The target is a bacterial phosphatase PAP2 family protein.

Target sequence: MICLGMMVKNADAKSVVETSGDISQLIIPLSVYASTFIFDDDEGKTEFYESFFLNLGVTYGLKLSVDKTRPDGGSQSFPSGHTSVSFQGATFMYLRYGWKPAIPFYLGAAYVGWSRVDSKRHDTTDVLAGAAIGIASSYLFTKPFKGVTVTPLIKDDAIGLNFSVKW

Starting nanobody (both chains are numbered sequentially, without antibody numbering): QVQLQESGGGLVEAGGSLRLSCLGSGLFSSFFPFGWFRQAPGKEREFVASIILFSDFTNYADSVKGRFTISRDNAKNTVYLQMSSLKPEDTAVYYCAGVTLFGAVVWGQGTQVTVSS

Predicted complex (target, then binder):
């Protein structure tokens, strides 16, 4: 009888650290995305969506291509998905809304990364690479909510820069 | 369990002023954005103003810019909406909302603001 008892055994007993890391990597992007709704930030919603899915695509593309063995013997160790999602969320918050509101998200993202190493699901290289991909993904799409924005201005016979200031 | 409670609504003459308060209570009731929304009878709920925790960033609907000011007192875990130069069109139920540490949006019960002409 391959029942609930075997499934519990095969799922391995998760530590509080691993479970809290699993929960935190979901909470970070949910909290960041929900913030764009409360702040009524339509441009931010689009930027988060685009950077979030770019991050997932790059992260999982590398997992499949590299197929590194995990410290616990599993597959697809490089790069860490938990870490990339968490740092993408934290970095979006930093770039869009400033460094002060980003602090708790970076602390949470660092905890998520540490939880992966502590749980032997990833090594330090996997975590640092995940963080870097998450950070880069947010930089590609995210503009400040307030301040100066520089964008290309392309006309029929001219190329220039557009400066936009939000107050 | 996180709760938001609005207060400070009432009846005021056009051109008058009113200050709404939104008090957060419960574990982890300090949040990164707070917003004020309003709903007039027969209309959809609309955005009024928002403020981000620990930031100077605020956002206002065009219809209230220059008349309403949002602020936060972190020590009291309270967000304020100072409303000035009130118009009959500002008559609505005003709601505050925030985002929890778990990504959930929490709404208050609402406070009625009525602006008489």
């Amino acid at each position: 009888m391959i029942c609930l008892g075997m499934m519990v055994k095969n799922a391995d007993a998760k530590s509080v650290v691993e479970t809290s890391g699993d929960i935190s990597q979901l909470i970070i992007p949910l909290s960041v995305y929900a913030s764009t709704f409360i702040f009524d930030d339509d441009e931010g919603k689009t930027e988060f969506y685009e950077s979030f899915f770019l991050n997932l695509g790059v992260t999982y593309g590398l997992k499949l291509s590299v197929d590194k063995t995990r410290p616990d013997g599993g597959s697809q160790s490089f790069p860490s998905g938990h870490t990339s999602v968490s740092f993408q969320g934290a970095t979006f918050m930093y770039l869009r809304y400033g460094w002060k509101p980003a602090i708790p998200f970076y602390l949470g993202a660092a905890y998520v990364g540490w939880s992966r190493v502590d749980s032997k699901r990833h090594d330090t290289t996997d975590v640092l690479a995940g963080a870097a991909i998450g950070i880069a993904s947010s930089y590609l799409f995210t503009k400040p909510f307030k301040g100066v924005t520089v964008t290309p201005l392309i006309k029929d016979d001219a190329i220039g820069l557009n400066f936009s200031v939000k107050w | 369990q996180v709760q938001l409670q609005e207060s400070g609504g009432g009846l005021v003459e056009a051109g008058g002023s009113l200050r709404l308060s939104c008090l957060g209570s419960g574990l982890f009731s300090s949040f990164f954005p707070f917003g004020w929304f309003r709903q007039a009878p027969g209309k959809e709920r609309e955005f009024v103003a928002s403020i981000i925790l620990f930031s100077d960033f605020t956002n206002y609907a065009d219809s209230v810019k220059g008349r309403f000011t949002i602020s936060r007192d972190n020590a009291k875990n309270t967000v304020y909406l100072q409303m000035s130069s009130l118009k009959p069109e500002d008559t609505a139920v005003y709601y505050c909302a925030g985002v929890t540490l778990f990504g959930a949006v929490v709404w208050g019960q609402g406070t009625q603001v009525t602006v008489s002409s």

All structures and binding effects here are model predictions, not experimental measurements.

## Variant 1: G98→Y and L101→M

Computed against the starting design, our first reference, G98→Y with L101→M is negative for binding. Both sit in CDR3, where G98 grazes target I38 and the backbone of L101 hydrogen bonds to target S31. The variant has no reliable docked position, so there are no new contacts to read. Methionine can make the same backbone bond, which makes the bulky tyrosine a suspect, but the pair can't be separated.

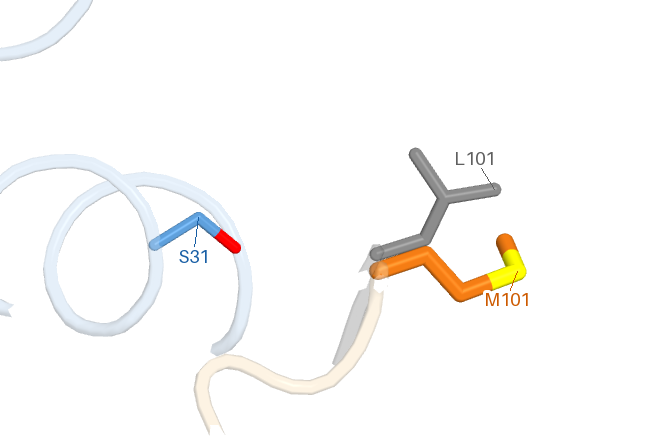
L101→M near target S31, with the old side chain gray, the new one orange and target residues blue. Each close-up shows one of several predicted models, with close polar atoms joined by dashes; the text follows the consensus of the predictions, so the two can differ.

## Variant 2: G35→E

Given G35→E, the model expects greatly diminished binding. Binder G35, in CDR1, lies just within reach of target I38, and with glutamate there the model cannot settle on a complex. A glycine can mark a spot with no room for a side chain. Glutamate would bring both bulk and charge up against a hydrophobic residue.

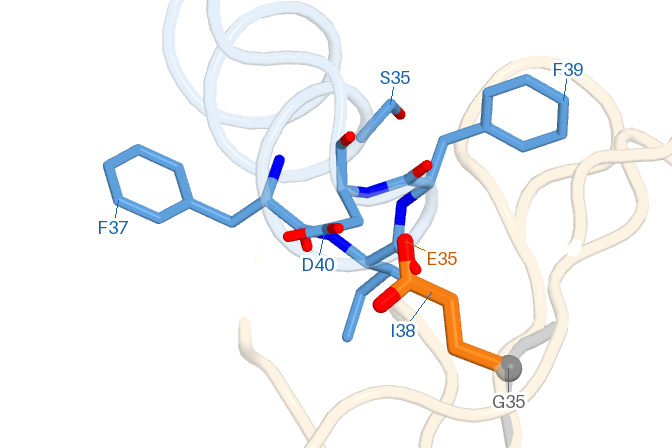
G35→E overlaid on the reference pose, near target I38, F39 and D40.

## Variant 3: G35→N and L53→M

Predicted binding deteriorates sharply after G35→N and L53→M. In the reference, G35 only brushes target I38, and L53 in CDR2 only brushes target P101. The variant finds no convincing pose. Asparagine is neutral, so if position 35 is responsible, charge isn't the whole problem, though L53→M may also contribute.

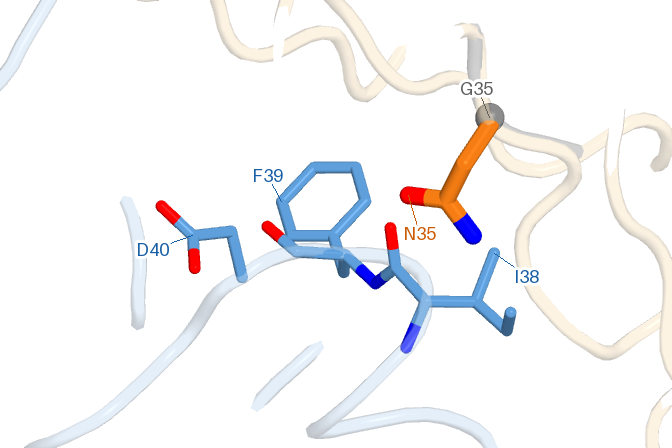
G35→N overlaid on the reference pose, beside target I38, F39 and D40.

## Variant 4: G35→M and F54→E

Compared with the reference, G35→M plus F54→E computes as strongly negative for binding. F54 in CDR2 rests against target K100, so glutamate might look like a salt bridge partner. No dependable complex emerges to show one, however. Methionine also puts a long side chain where G35 meets target I38, so this says little about glutamate alone.

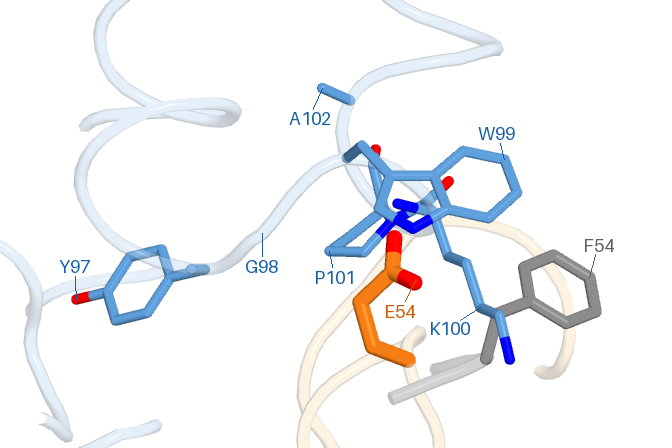
F54→E overlaid on the reference pose, near target Y97, K100 and P101.

## Variant 5: F54→T

With F54→T, the model expects much improved binding. The phenylalanine lay against target K100, whereas the smaller threonine hardly reaches it. Meanwhile binder F31 in CDR1 gains contacts with target K100, I103 and P104, and the backbone bond from binder L101 to target S31 disappears. My reading is that removing the large ring lets CDR1 settle onto this helix. This variant becomes the reference.

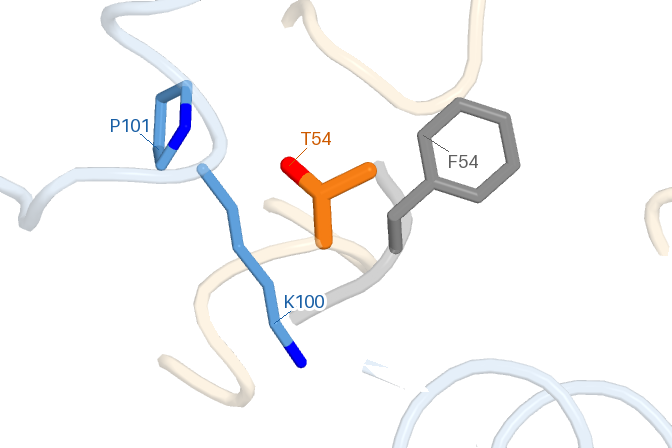
F54→T by target K100 and P101, with the old binder overlaid on the new pose.

## Variant 6: P33→N

Modelled binding deteriorates badly after P33→N. This CDR1 proline sits against target S35 and I38. Asparagine keeps the I38 contact and hydrogen bonds to S35, but the pose shifts and binder F31 loses target K100, I103 and P104. Proline's rigid backbone may have been holding F31 in place, and the new hydrogen bond apparently doesn't cover that loss.

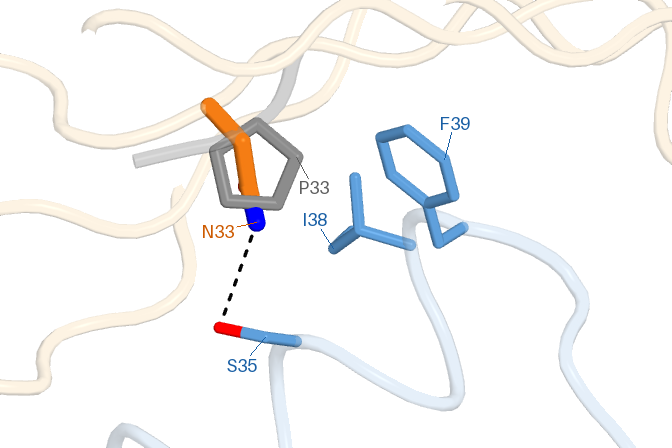
P33→N beside target S35, I38 and F39.

## Variant 7: S50→V and G103→I

The computed effect of S50→V with G103→I is strongly negative for binding. S50 in CDR2 contacts target F39, and G103 in CDR3 hydrogen bonds through its backbone to target S31. After the swaps, the model cannot place the binder with confidence. Both add branched bulk where a small residue approaches the target closely, so either could be crowding the interface.

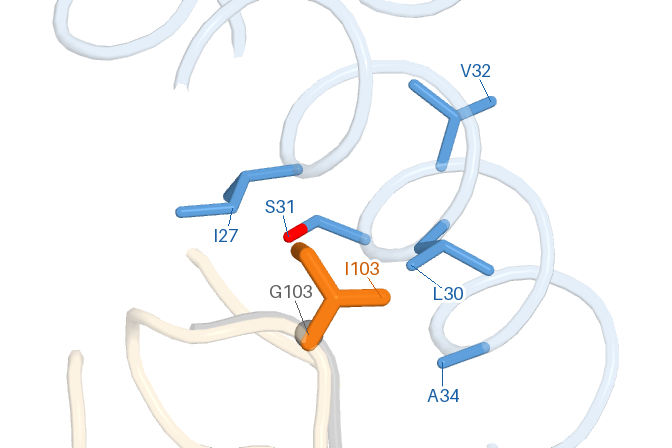
G103→I overlaid on the reference pose, near target I27, S31 and A34.

## Variant 8: I52→V

Given I52→V, expected binding is greatly diminished. I52 in CDR2 touches target F39 and P101, and valine touches both too, so the contacts don't explain the drop. Possibly the missing methylene leaves a looser fit between the two rings. Even a conservative swap can be expensive in a prediction.

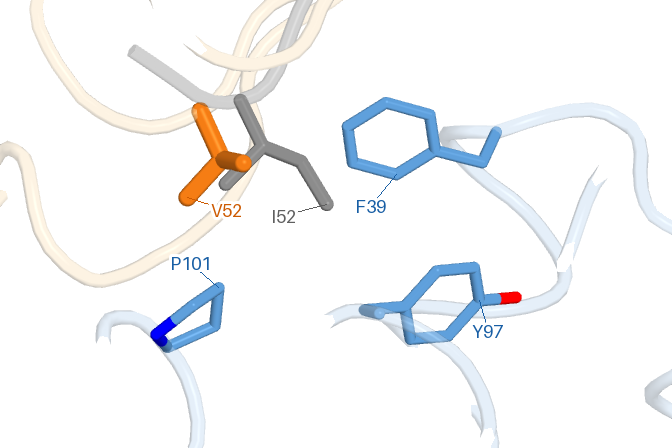
I52→V among target F39, Y97 and P101.

## Variant 9: F34→L and F57→L

Predicted binding improves after F34→L and F57→L. Position 34 in CDR1 only skims target I38 with either residue. In CDR2, F57 contacted target F39, Y97 and V148, while L57 meets Y97 and F145. Binder S50 and S55 gain hydrogen bonds to the backbones of target I38 and Y97, respectively, and T54 closes on target K100. In exchange, binder F31 loses target K100 and I103, and binder V105 loses target A34.

Leucine may let CDR2 sit closer while staying hydrophobic, though neither swap is tested alone. Both carry forward into the new reference.

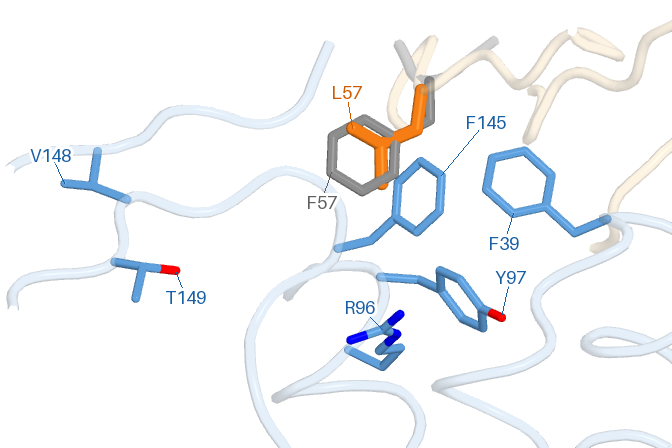
F57→L near target F39, Y97, F145 and V148.

## Variant 10: P33→N

Computed against the updated reference, P33→N is positive for binding. Proline here contacts target S35, I38 and F39, and asparagine retains S35 and I38. Binder F32 picks up target S31, while F31 lets go of target P104.

The same swap was costly in variant 6. By now F31 has already lost most of its hold, so loosening CDR1 plausibly costs less and lets F32 move in. A swap's value depends on its background, and N33 joins the reference.

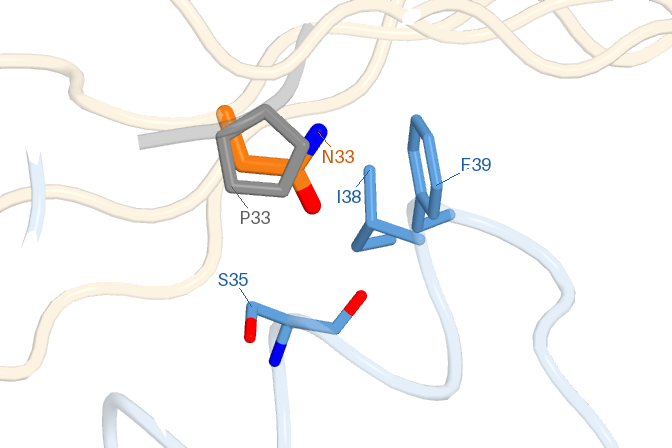
P33→N in the updated background, beside target S35, I38 and F39.

## Variant 11: S50→W and I52→V

With S50→W and I52→V, the model expects far weaker binding. In the reference, S50 bonds to the backbone of target I38 and contacts F39, while I52 nestles among target F39, Y97 and P101. The variant yields no trustworthy pose. Tryptophan removes the hydroxyl and probably doesn't fit, but I52→V was damaging by itself earlier, so the blame can't be assigned.

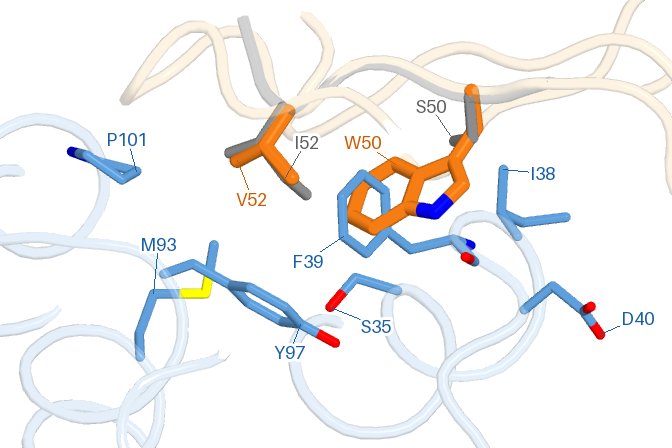
S50→W and I52→V overlaid on the reference pose, near target I38, F39, Y97 and P101.

## Variant 12: N33→T

Predicted binding remains comparable after N33→T. Threonine keeps asparagine's contacts with target S35 and I38 and adds F39. The hydrogen bond from binder S50 moves from the backbone of target I38 to that of F39. This looks like an even trade between small polar residues, and the reference keeps N33.

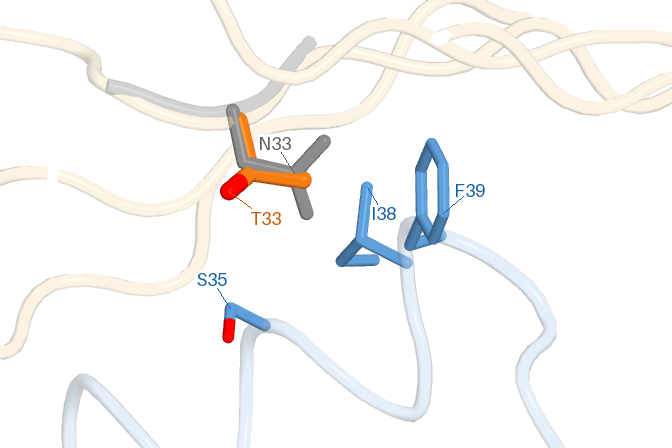
N33→T next to target S35, I38 and F39.

## Variant 13: G35→S

Against the reference, G35→S computes as strongly negative for binding. Where glycine only grazed target I38, serine presses against it and hydrogen bonds to its backbone, and binder V105 reaches I38 too. However, binder S50 loses its own bond to that backbone, N33 loses target S35, and L101 loses target F105. Even this small side chain seems to push its neighbours out of their contacts.

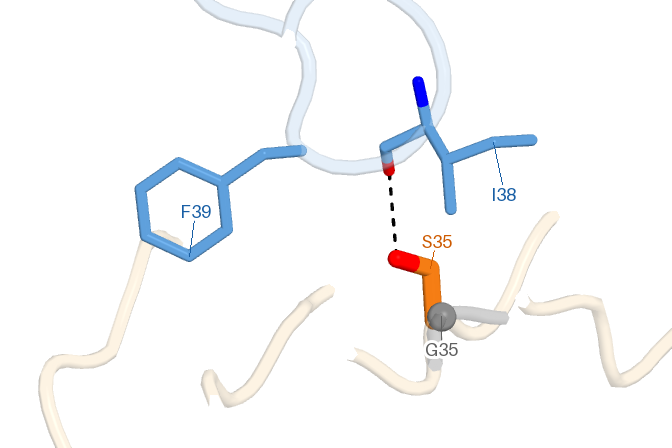
Binder G35→S beside target I38 and F39.

## Variant 14: T54→V

Given T54→V, the model expects diminished binding. Valine has nearly threonine's shape, keeps target K100 and adds P101, while binder L57 gains target V148. Next door, though, binder S55 loses both its P101 contact and its bond to the backbone of target Y97. Replacing the hydroxyl with a methyl may reseat the loop, suggesting that polarity matters here as well as size.

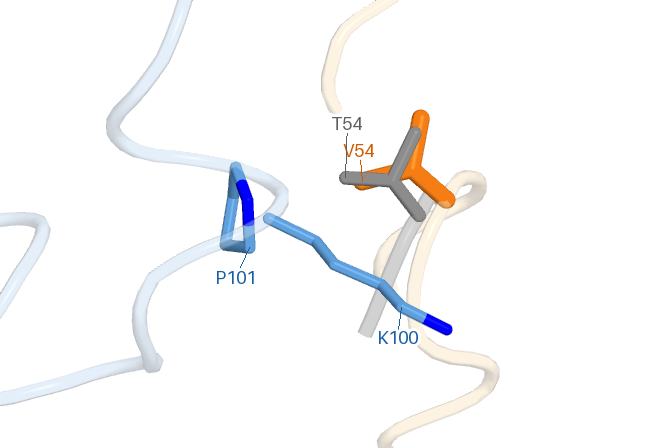
T54→V by target K100 and P101.

## Variant 15: A97→W

Modelled binding deteriorates steeply after A97→W. Binder A97, at the base of CDR3, makes only glancing contact with target I38, and the tryptophan variant has no credible docked pose. The large ring probably has nowhere to go, either against the target or within the nanobody itself.

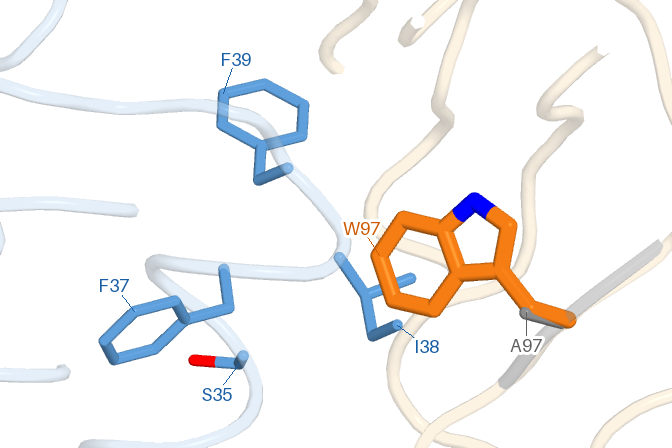
A97→W overlaid on the reference pose, near target F37, I38 and F39.

## Variant 16: L34→Y

The computed effect of L34→Y is flat for binding. Both residues have only marginal contact with target I38. Elsewhere, binder V105 gains I38 and T54 loses target K100. This side chain likely points away from the interface, which hints that F57→L mattered more in variant 9, without proving it. The reference keeps L34.

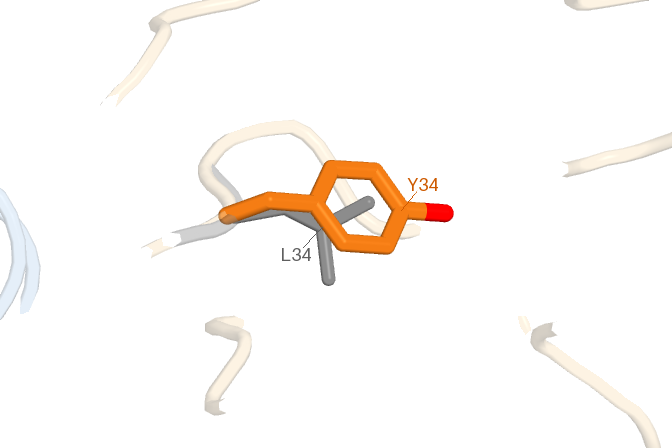
L34→Y with the old binder overlaid on the new pose and no target residue close enough to draw.

## Variant 17: G98→S

With G98→S, expected binding is greatly diminished. Serine, like glycine, scarcely touches target I38, so the changes show up elsewhere. Binder N33 gains a bond to the backbone of target S35, but F32 loses target S31, and S50 and S55 lose their bonds to the target backbone. Glycine may permit a CDR3 shape that the other loops depend on, which would also fit variant 1.

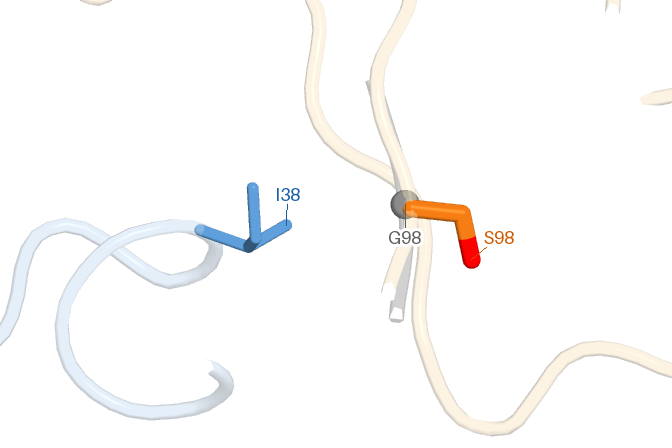
G98→S near target I38.

## Variant 18: G35→V

Predicted binding deteriorates heavily after G35→V. A hydrophobic residue might seem a natural partner for target I38, which the glycine just reaches, yet no well-defined complex results. Acidic, polar and hydrophobic replacements have all fared badly here, so lack of space is the simplest explanation.

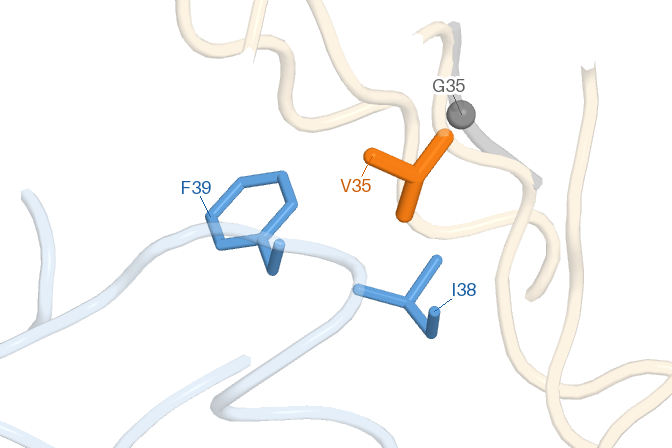
G35→V overlaid on the reference pose, beside target I38 and F39.

## What the target wants

The best design overall is variant 10, carrying P33→N, F34→L, F54→T and F57→L. It has a confidently modelled interface and is predicted to bind far better than the start.

Final sequence: QVQLQESGGGLVEAGGSLRLSCLGSGLFSSFFNLGWFRQAPGKEREFVASIILTSDLTNYADSVKGRFTISRDNAKNTVYLQMSSLKPEDTAVYYCAGVTLFGAVVWGQGTQVTVSS

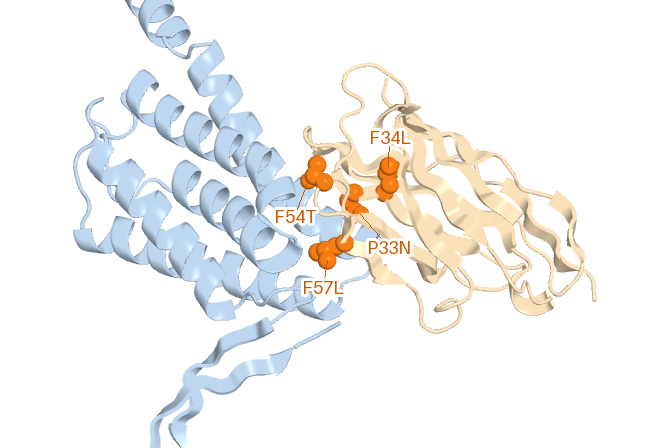
The final complex, with the target pale blue, the binder pale orange and the side chains changed from the start as orange spheres.

The predictions favor a close hydrophobic fit around target I38 and F39. Binder F37 and V99 meet I38, while F47, I52 and L57 meet F39, with I52 and L57 also covering target Y97. Keep isoleucine at 52, and prefer leucine at 57, remembering that it arrived in a pair. Binder F32 and L101 extend the hydrophobic surface to target F105.

Small polar residues supply hydrogen bonds to the target backbone: S50 to I38, S55 to Y97, and N59 to F39 and D40. Binder G103 bonds through its own backbone to target S31. At binder position 54, beside target K100, the model prefers threonine to phenylalanine or valine. Position 33 takes asparagine or threonine once the two leucines are present, and 34 accepts leucine or tyrosine.

Above all, the predictions favor leaving room for target I38, with glycine at binder positions 35 and 98 and alanine at 97. Avoid enlarging these and, on weaker evidence from paired swaps, S50 and G103. Be wary of any new hydrogen bond that comes at the expense of the neighbours' contacts.